# Minibinder design against a Flammeovirga DUF1851 protein

The target is a DUF1851 domain-containing protein from Flammeovirga.

Target sequence: MNNFLANFELTHIDTDYKHEYTKQGQEGIKPLAHINQVLEKYGGSIIENGFFRIHTFGSSIFWLKEIVSFFKIETVTFIPFAYDFYGRQYASNVNDDTITMFDPSDGEKYFLDNMPISEFFNEFVVENREEPCGYSDFKSLSNLYGEILRSSDCLGFKKLLFLGGEDELENLEVQDMEMYWELNKQLKHQTDV

Starting binder: MTMDELADEVAEERGGVPQAIVLFFAAHVIRAEIGAEDPDDLTDDEAERLRARLEEFVDELNS

Predicted complex (target, then binder):
């Protein structure tokens, strides 16, 4: 995370988002894998006022179930670790170093092969901040989200792409991310028979 | 019994969900609900409670 945090500000840590339980005496739980270490240290982090957000354990498990439902995943092989301001979910494969980006707006999955989580943050996002990550576009839209894009929010399309909306910045607005995923899910599934 | 061993057992018995994901959920439950002092040496009560939650999680994902 060192190079990532040298390039992007950690604005806020929100550990209360989606099923986060806080218990006294949780210190000293042995890290199980690299993803666990990232979520333990940075879970709930809001990066650059909402450009990227890092899952807590609770929000990771919640969004695992939402992704499964949206894409009708029959065999789960991934753990979500982060999401961007578009509400796209980034998950690490448990069998290899593949990262999958799940996009609710177009209903598609995108794969990054040979991408450990540390490399995703320290190299991929840093080097590709404009495309596909949209850093300057997000900063230009600060009038929409004000001081900070909340952990539960995303910038989603006012007129959904499934309904013929344009993939343009002028078509973006602050939306409740859970509702935005649900609405796109319903439209996507209407074409799945 | 360790958290690892328990996650392994549940993943093996139920199928359909990789052990690594069951273990990830186990770590969450230990942290958020059970608060075990030593995940490498669970008490019988801690193991029983964790197993129930793991079985529920796997069954939910398989439904």
């Amino acid at each position: 995370m060192n190079n990532f945090l040298a390039n992007f500000e950690l604005t806020h840590i929100d550990t209360d988002y989606k099923h986060e339980y806080t218990k006294q005496g949780q210190e000293g739980i042995k890290p199980l894998a690299h993803i666990n270490q990232v979520l333990e240290k940075y879970g709930g982090s809001i990066i650059e006022n909402g450009f990227f957000r890092i899952h807590t354990f609770g929000s990771s498990i919640f969004w695992l179930k939402e992704i499964v439902s949206f894409f009708k995943i029959e065999t789960v092989t991934f753990i979500p670790f982060a999401y961007d301001f578009y509400g796209r979910q980034y998950a690490s494969n448990v069998n290899d170093d593949t990262i999958t980006m799940f996009d609710p707006s177009d209903g598609e999955k995108y794969f990054l092969d040979n991408m450990p989580i540390s490399e995703f943050f320290n190299e991929f996002v840093v080097e590709n901040r404009e495309e596909p990550c949209g850093y300057s576009d997000f900063k230009s839209l600060s009038n929409l989200y004000g001081e900070i894009l909340r952990s539960s929010d995303c910038l989603g399309f006012k007129k959904l792409l499934f309904l013929g909306g344009e993939d343009e910045l002028e078509n973006l607005e602050v939306q409740d991310m859970e509702m935005y995923w649900e609405l796109n899910k319903q439209l996507k599934h209407q074409t799945d028979v | 019994m360790t958290m690892d061993e328990l996650a392994d057992e549940v993943a093996e018995e139920r199928g359909g969900v990789p052990q690594a994901i069951v273990l990830f959920f186990a770590a969450h439950v230990i942290r958020a609900e059970i608060g075990a002092e030593d995940p490498d040496d669970l008490t019988d009560d801690e193991a029983e409670r964790l197993r129930a939650r793991l079985e529920e999680f796997v069954d939910e994902l398989n439904s």

All structures and binding outcomes here came from computation, and none was measured.

Mutant 1. Scoring of L23H/I30F/E60L placed its predicted binding far below that of the starting design. The model found no reliable way to dock it. In the starting binder, L23 on helix 2 lay against target L32, I30 grazed target Q26 and I29, and E60 on helix 3 formed a salt bridge with target K65. The changes made a greasy contact polar, added bulk and removed a charge pair, and their effects could not be separated.

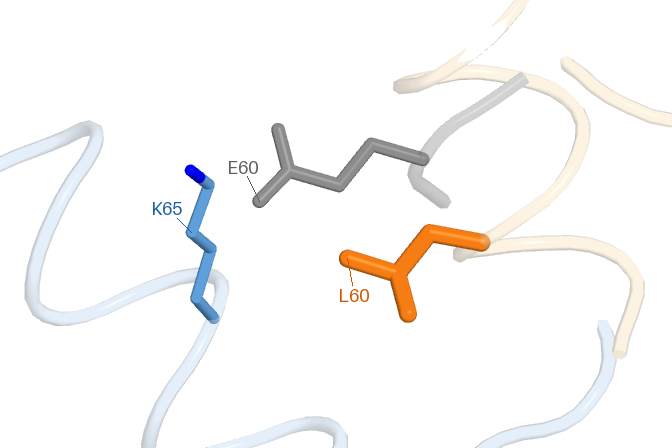
Binder change E60L beside target K65, with the old side chain in gray, the new one in orange and target residues in blue. In every panel, a dashed line is a polar contact in that particular model; the discussion ignores those that don't recur across predictions.

Mutant 2. In silico, the affinity of R31D fell steeply relative to the starting design. No trustworthy complex emerged. R31, on binder helix 2, had reached across target Q26, I29 and F57 and paired with target E40. Aspartate is too short to cover that surface, and its negative charge would probably be repelled by the same glutamate.

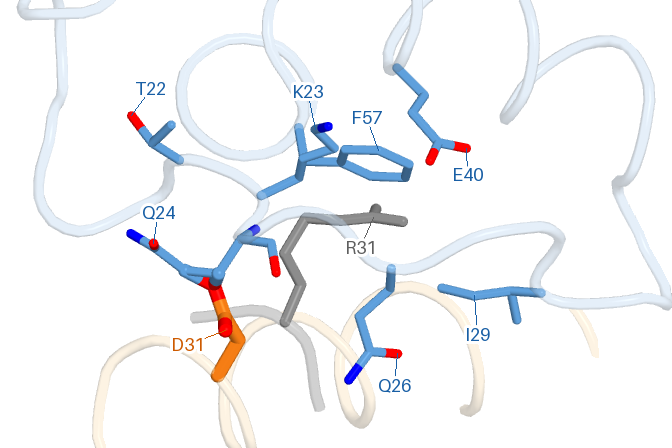
Binder change R31D with target Q26, I29, E40 and F57.

Mutant 3. Against the starting design, H28Y was predicted to win on binding. The histidine on helix 2 had touched target Y21, F57 and I61. In a shifted pose, tyrosine kept target F57 and I61 and reached G58, so its larger ring may have covered this mostly nonpolar patch better. Binder L23 also met target H34, binder F24 met target I35, and binder D38 formed a salt bridge with target K30. This became the best design so far.

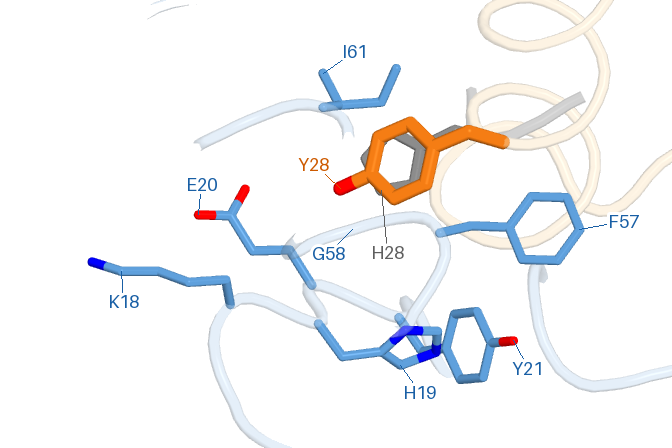
Binder change H28Y with target Y21, F57, G58 and I61.

Mutant 4. Scoring of D4R/I21V/A27G put its expected binding far below the best design so far. Its position on the target was uncertain. D4, on binder helix 1, had only brushed target H34. On helix 2, I21 had nestled against target V76, T77, F78, I79 and V94, and A27 against target I35. Trimming both helix 2 side chains may have cost nonpolar contact, but no single change could be blamed.

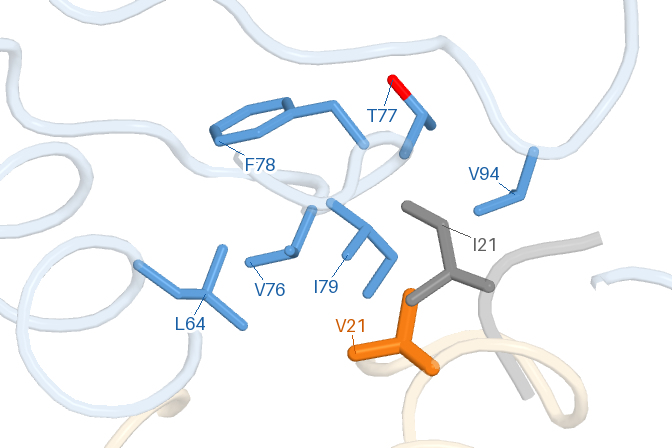
Binder change I21V with target V76, T77, F78, I79 and V94.

Mutant 5. In silico, the affinity of D4R/A27G/N62Q improved greatly over the best design so far. The pose shifted, and binder R4 lay along target G25 and I29, hydrogen bonding to the backbone of target G25 and E27. Binder G27 made a backbone-to-backbone hydrogen bond with target T22, a close approach that losing the methyl group may have allowed. Binder M3 also met target T22, while binder L23 left target H34 and gained Q26.

Position 62, on helix 3, made no lasting contact before or after. Mutant 4 shared D4R and A27G, so that pair did not guarantee a gain, and the contacts did not explain the gulf between the two mutants. All three changes were carried forward.

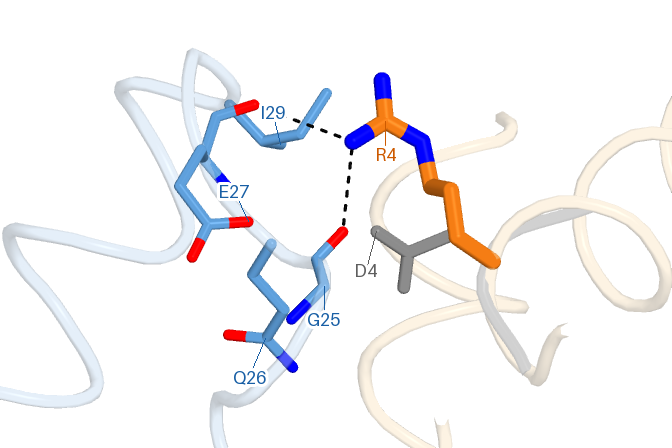
Binder change D4R with target G25, Q26, E27 and I29, the old binder laid onto the new pose.

Mutant 6. Against the best design so far, P18A/I21V/A32E was predicted to bind more tightly. P18, in the binder loop before helix 2, had touched target V94. Alanine instead met target T77 and hydrogen bonded backbone to backbone with target V76, as did binder G16. Unlike proline, alanine has a backbone NH to donate, which may have helped the loops pair.

Binder V21 kept only target T77 and V94, so the smaller side chain was acceptable in this setting. On helix 2, A32 had scarcely reached target E20, whereas E32 hydrogen bonded to target H19 and the backbone of E20. The three changes were kept together, their separate contributions unknown.

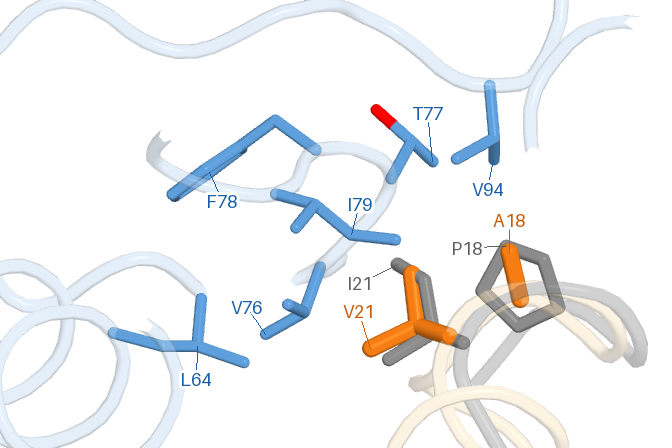
Binder changes I21V and P18A with target V76, T77, F78, I79 and V94.

Mutant 7. Scoring of I30K/E32K/P39T placed its predicted binding far below the best design so far. Binder K32 rested on target Y21 and lost the glutamate's hydrogen bonds, which lysine cannot accept. Binder K30 gave up a faint contact with target T22, and T39, in a binder loop, lost proline's contact with target Q24. The helix 1 contacts went too: binder M3 left target T22, and binder R4 lost its bonds to the target backbone.

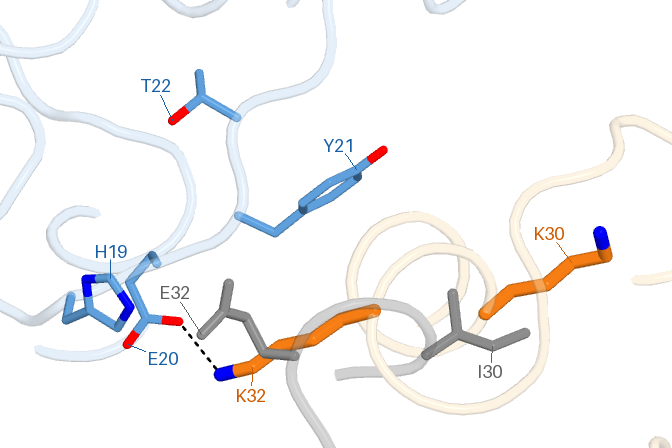
Binder changes E32K and I30K with target H19, E20, Y21 and T22.

Mutant 8. In silico, the affinity of L23F declined relative to the best design so far. Binder L23 had fitted against target Q26 and L32, but phenylalanine only skimmed L32. The same helix 1 contacts were lost. The rigid ring probably fitted poorly here and disturbed the nearby target loop that binder M3 and R4 held.

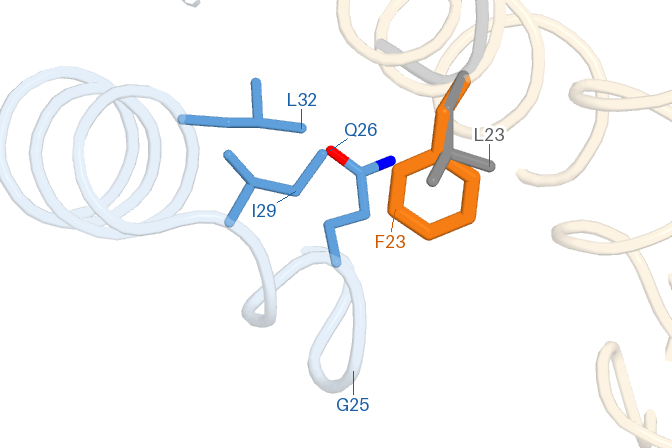
Binder change L23F with target G25, Q26, I29 and L32.

Mutant 9. Against the best design so far, E32D/P39A/E60K was expected to lose heavily on binding. Binder D32 kept the charge but made only glancing contact with target E20, Y21 and T22, apparently too short for the glutamate's hydrogen bonds. Binder A39 lost target Q24, and binder K60 put a positive charge where the salt bridge to target K65 had been. Helix 1 again lost contacts, and any of the changes could have contributed.

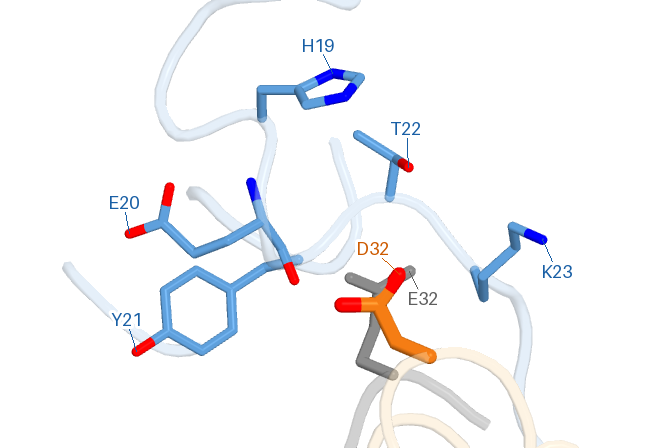
Binder change E32D with target H19, E20, Y21 and T22.

Mutant 10. Scoring of F25Y put its predicted binding about level with the best design so far. Either ring, on binder helix 2, lay against target I61, and the added hydroxyl found no partner. Binder F24 lost a backbone hydrogen bond to target Y21, and binder Y28 and E32 lost some contact with target H19, at no evident cost. F25 was retained.

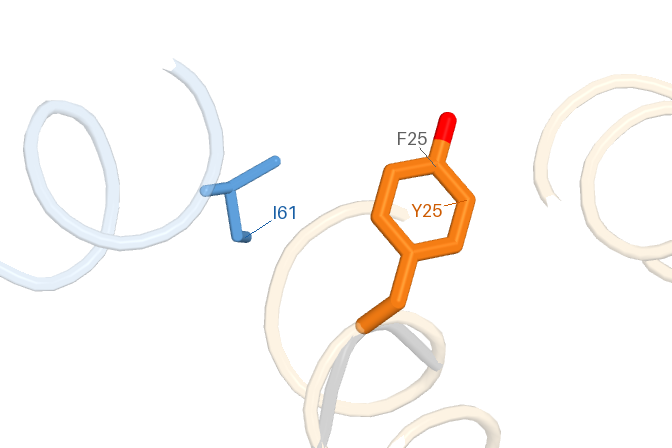
Binder change F25Y with target I61.

Mutant 11. In silico, the affinity of F24E dropped far below the best design so far. F24, on binder helix 2, had filled a largely hydrophobic pocket of target Y21, L32, L39, F57, S60, I61 and I79. Glutamate touched only target I35 and I79, the pose shifted, and helix 1 lost contacts. Replacing a buried ring with a charge probably left the pocket underfilled and the carboxylate poorly solvated.

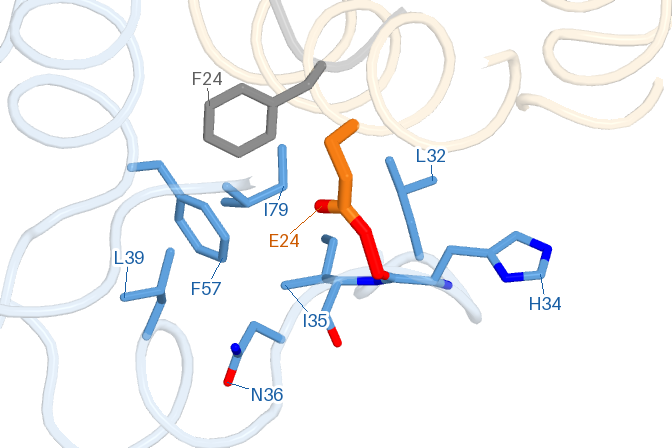
Binder change F24E with target L32, I35, L39, F57 and I79.

Mutant 12. Against the best design so far, A18E/R31L/E32G was predicted to bind far more weakly. The binder adopted a different pose, with its E18 against target T75 and no backbone bond to target V76. Binder R31 had by now been lying along target E20, Y21 and T22, but neither L31 nor G32 held any lasting contact. Weakening both ends of helix 2 at once may have unseated it.

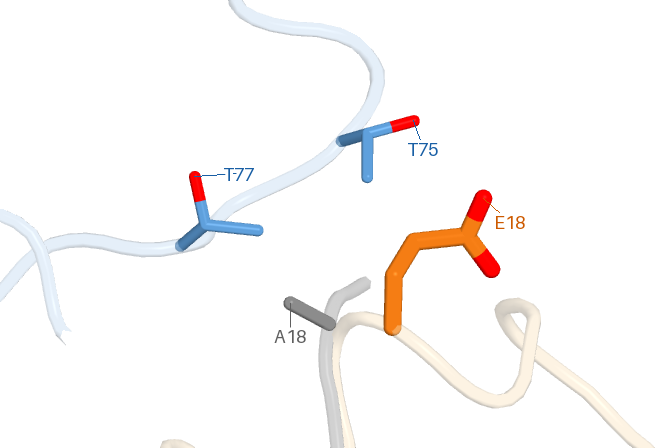
Binder change A18E with target T75 and T77, the old binder laid onto the new pose.

Mutant 13. Scoring of A20L/E32R/F57T placed its expected binding far below the best design so far. No dependable docking was found. A20, on binder helix 2, had sat against target L32 and V94, where leucine may have been too large. Arginine removed the acceptor group of binder E32, and threonine removed the ring of binder F57, which had lain on target L64 and K65 from helix 3.

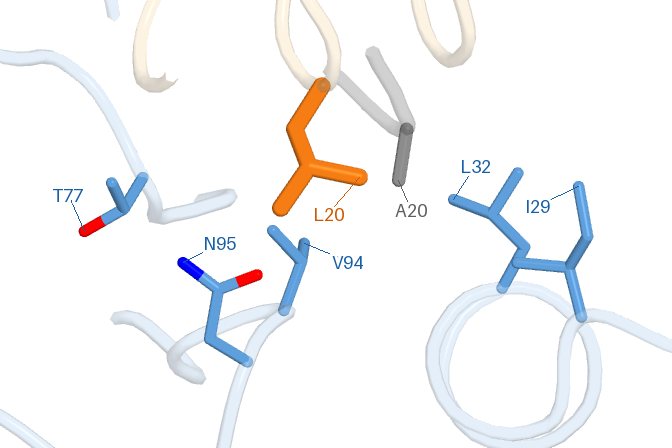
Binder change A20L with target I29, L32, T77 and V94, the mutant laid onto the earlier design's pose.

Mutant 14. In silico, the affinity of E60Q was on par with the best design so far. Binder Q60 replaced the salt bridge to target K65 with a hydrogen bond. A neutral partner of similar length therefore seemed sufficient for this lysine. E60 was retained.

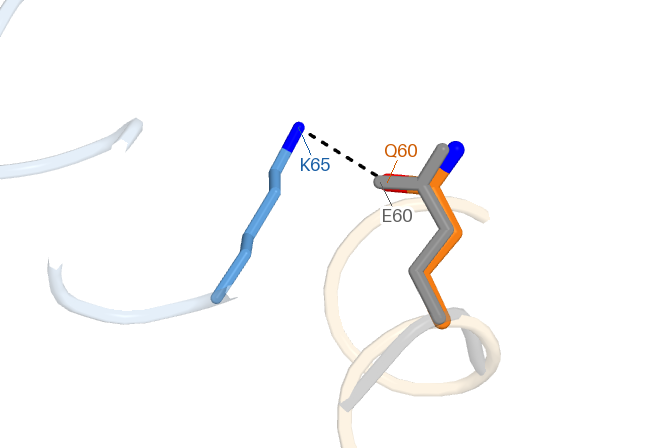
Binder change E60Q with target K65.

Mutant 15. Against the best design so far, V21Y/F25M/L61F was predicted to lose by a wide margin. The model could not place it with confidence. Binder V21 had touched target T77 and V94, and binder F25 target I61, while L61 on binder helix 3 had contacted target L64, K65, V68 and V76. Tyrosine may have crowded a site that had accommodated valine and isoleucine, though this was not tested alone.

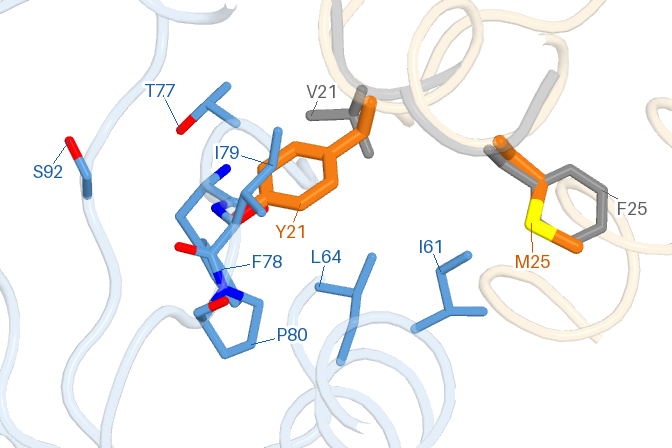
Binder changes V21Y and F25M with target I61, L64, T77, F78 and I79, the mutant laid onto the earlier design's pose.

Mutant 16. Scoring of L23Y/E32S/L61F put its predicted binding below the best design so far. Binder F61 kept all of leucine's partners, suggesting room for a ring there. Binder Y23 kept target L32 but lost Q26, and the short binder S32 touched target E20 without hydrogen bonding. The pose shifted and helix 1 lost contacts, echoing the ring at position 23 in mutant 8.

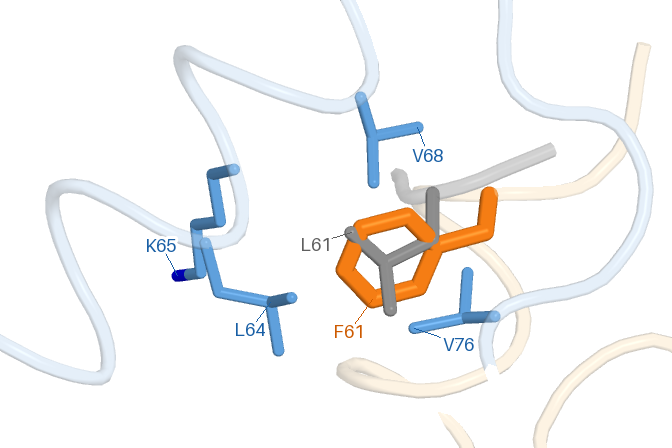
Binder change L61F with target L64, K65, V68 and V76.

Mutant 17. In silico, the affinity of A18I/F24H/G27L fell far below the best design so far. Binder I18 preserved alanine's contacts. Binder H24 hydrogen bonded to target N36 and S60 but lost target Y21, L32 and L39. Binder L27 met target I29 and F57 in place of the backbone bond to T22, and helix 1 again lost contacts. The new interactions apparently did not make up for a less hydrophobic pocket residue and a displaced target loop.

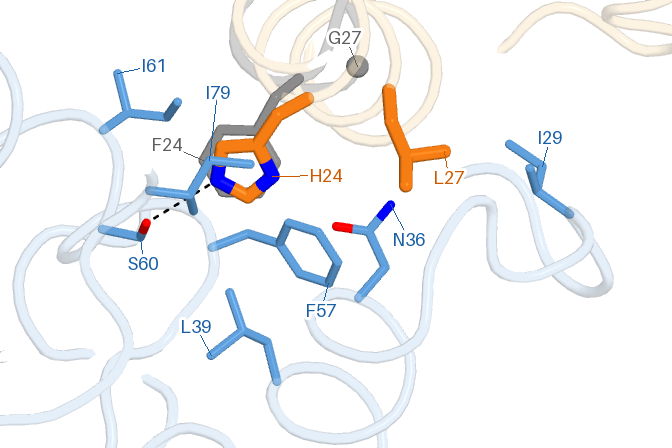
Binder changes F24H and G27L with target I29, N36, L39, F57, S60, I61 and I79.

The best design overall was mutant 6, carrying D4R, P18A, I21V, A27G, H28Y, A32E and N62Q. Its interface was modelled with confidence, and its predicted binding was far better than that of the starting design.

Final binder: MTMRELADEVAEERGGVAQAVVLFFAGYVIREEIGAEDPDDLTDDEAERLRARLEEFVDELQS

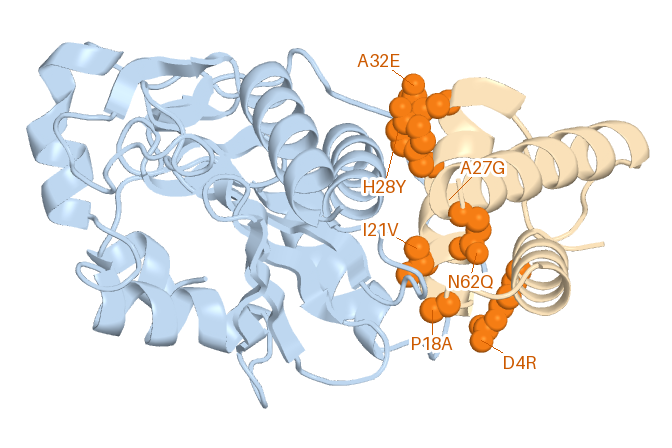
The final complex, with the target in pale blue, the binder in pale orange and side chains that differ from the start as orange spheres.

The predictions favored a hydrophobic center on binder helix 2: phenylalanine at 24 in the pocket around target L39, F57 and I79, tyrosine at 28 against target F57 and I61, leucine at 23, and phenylalanine or tyrosine at 25. On helix 3, binder F57 and L61 covered target L64 and K65, and either glutamate or glutamine served at 60.

Around that center, the predictions favored holding the target loop from H19 to I29 with binder arginines at 4 and 31, glycine at 27 and glutamate at 32. Alanine at binder 18 paired with the backbone of target V76, beside small nonpolar residues at binder 20 and 21. Much of this support came from combined changes.

The clearest things to avoid, each tested alone, were an acid at binder 24 or 31 and phenylalanine at 23. Bulky residues at 20, 21 or 27, and shorter or positive replacements for E32, were also disfavored, but only in combinations. Loss of the binder M3 and R4 contacts repeatedly accompanied weaker predicted binding.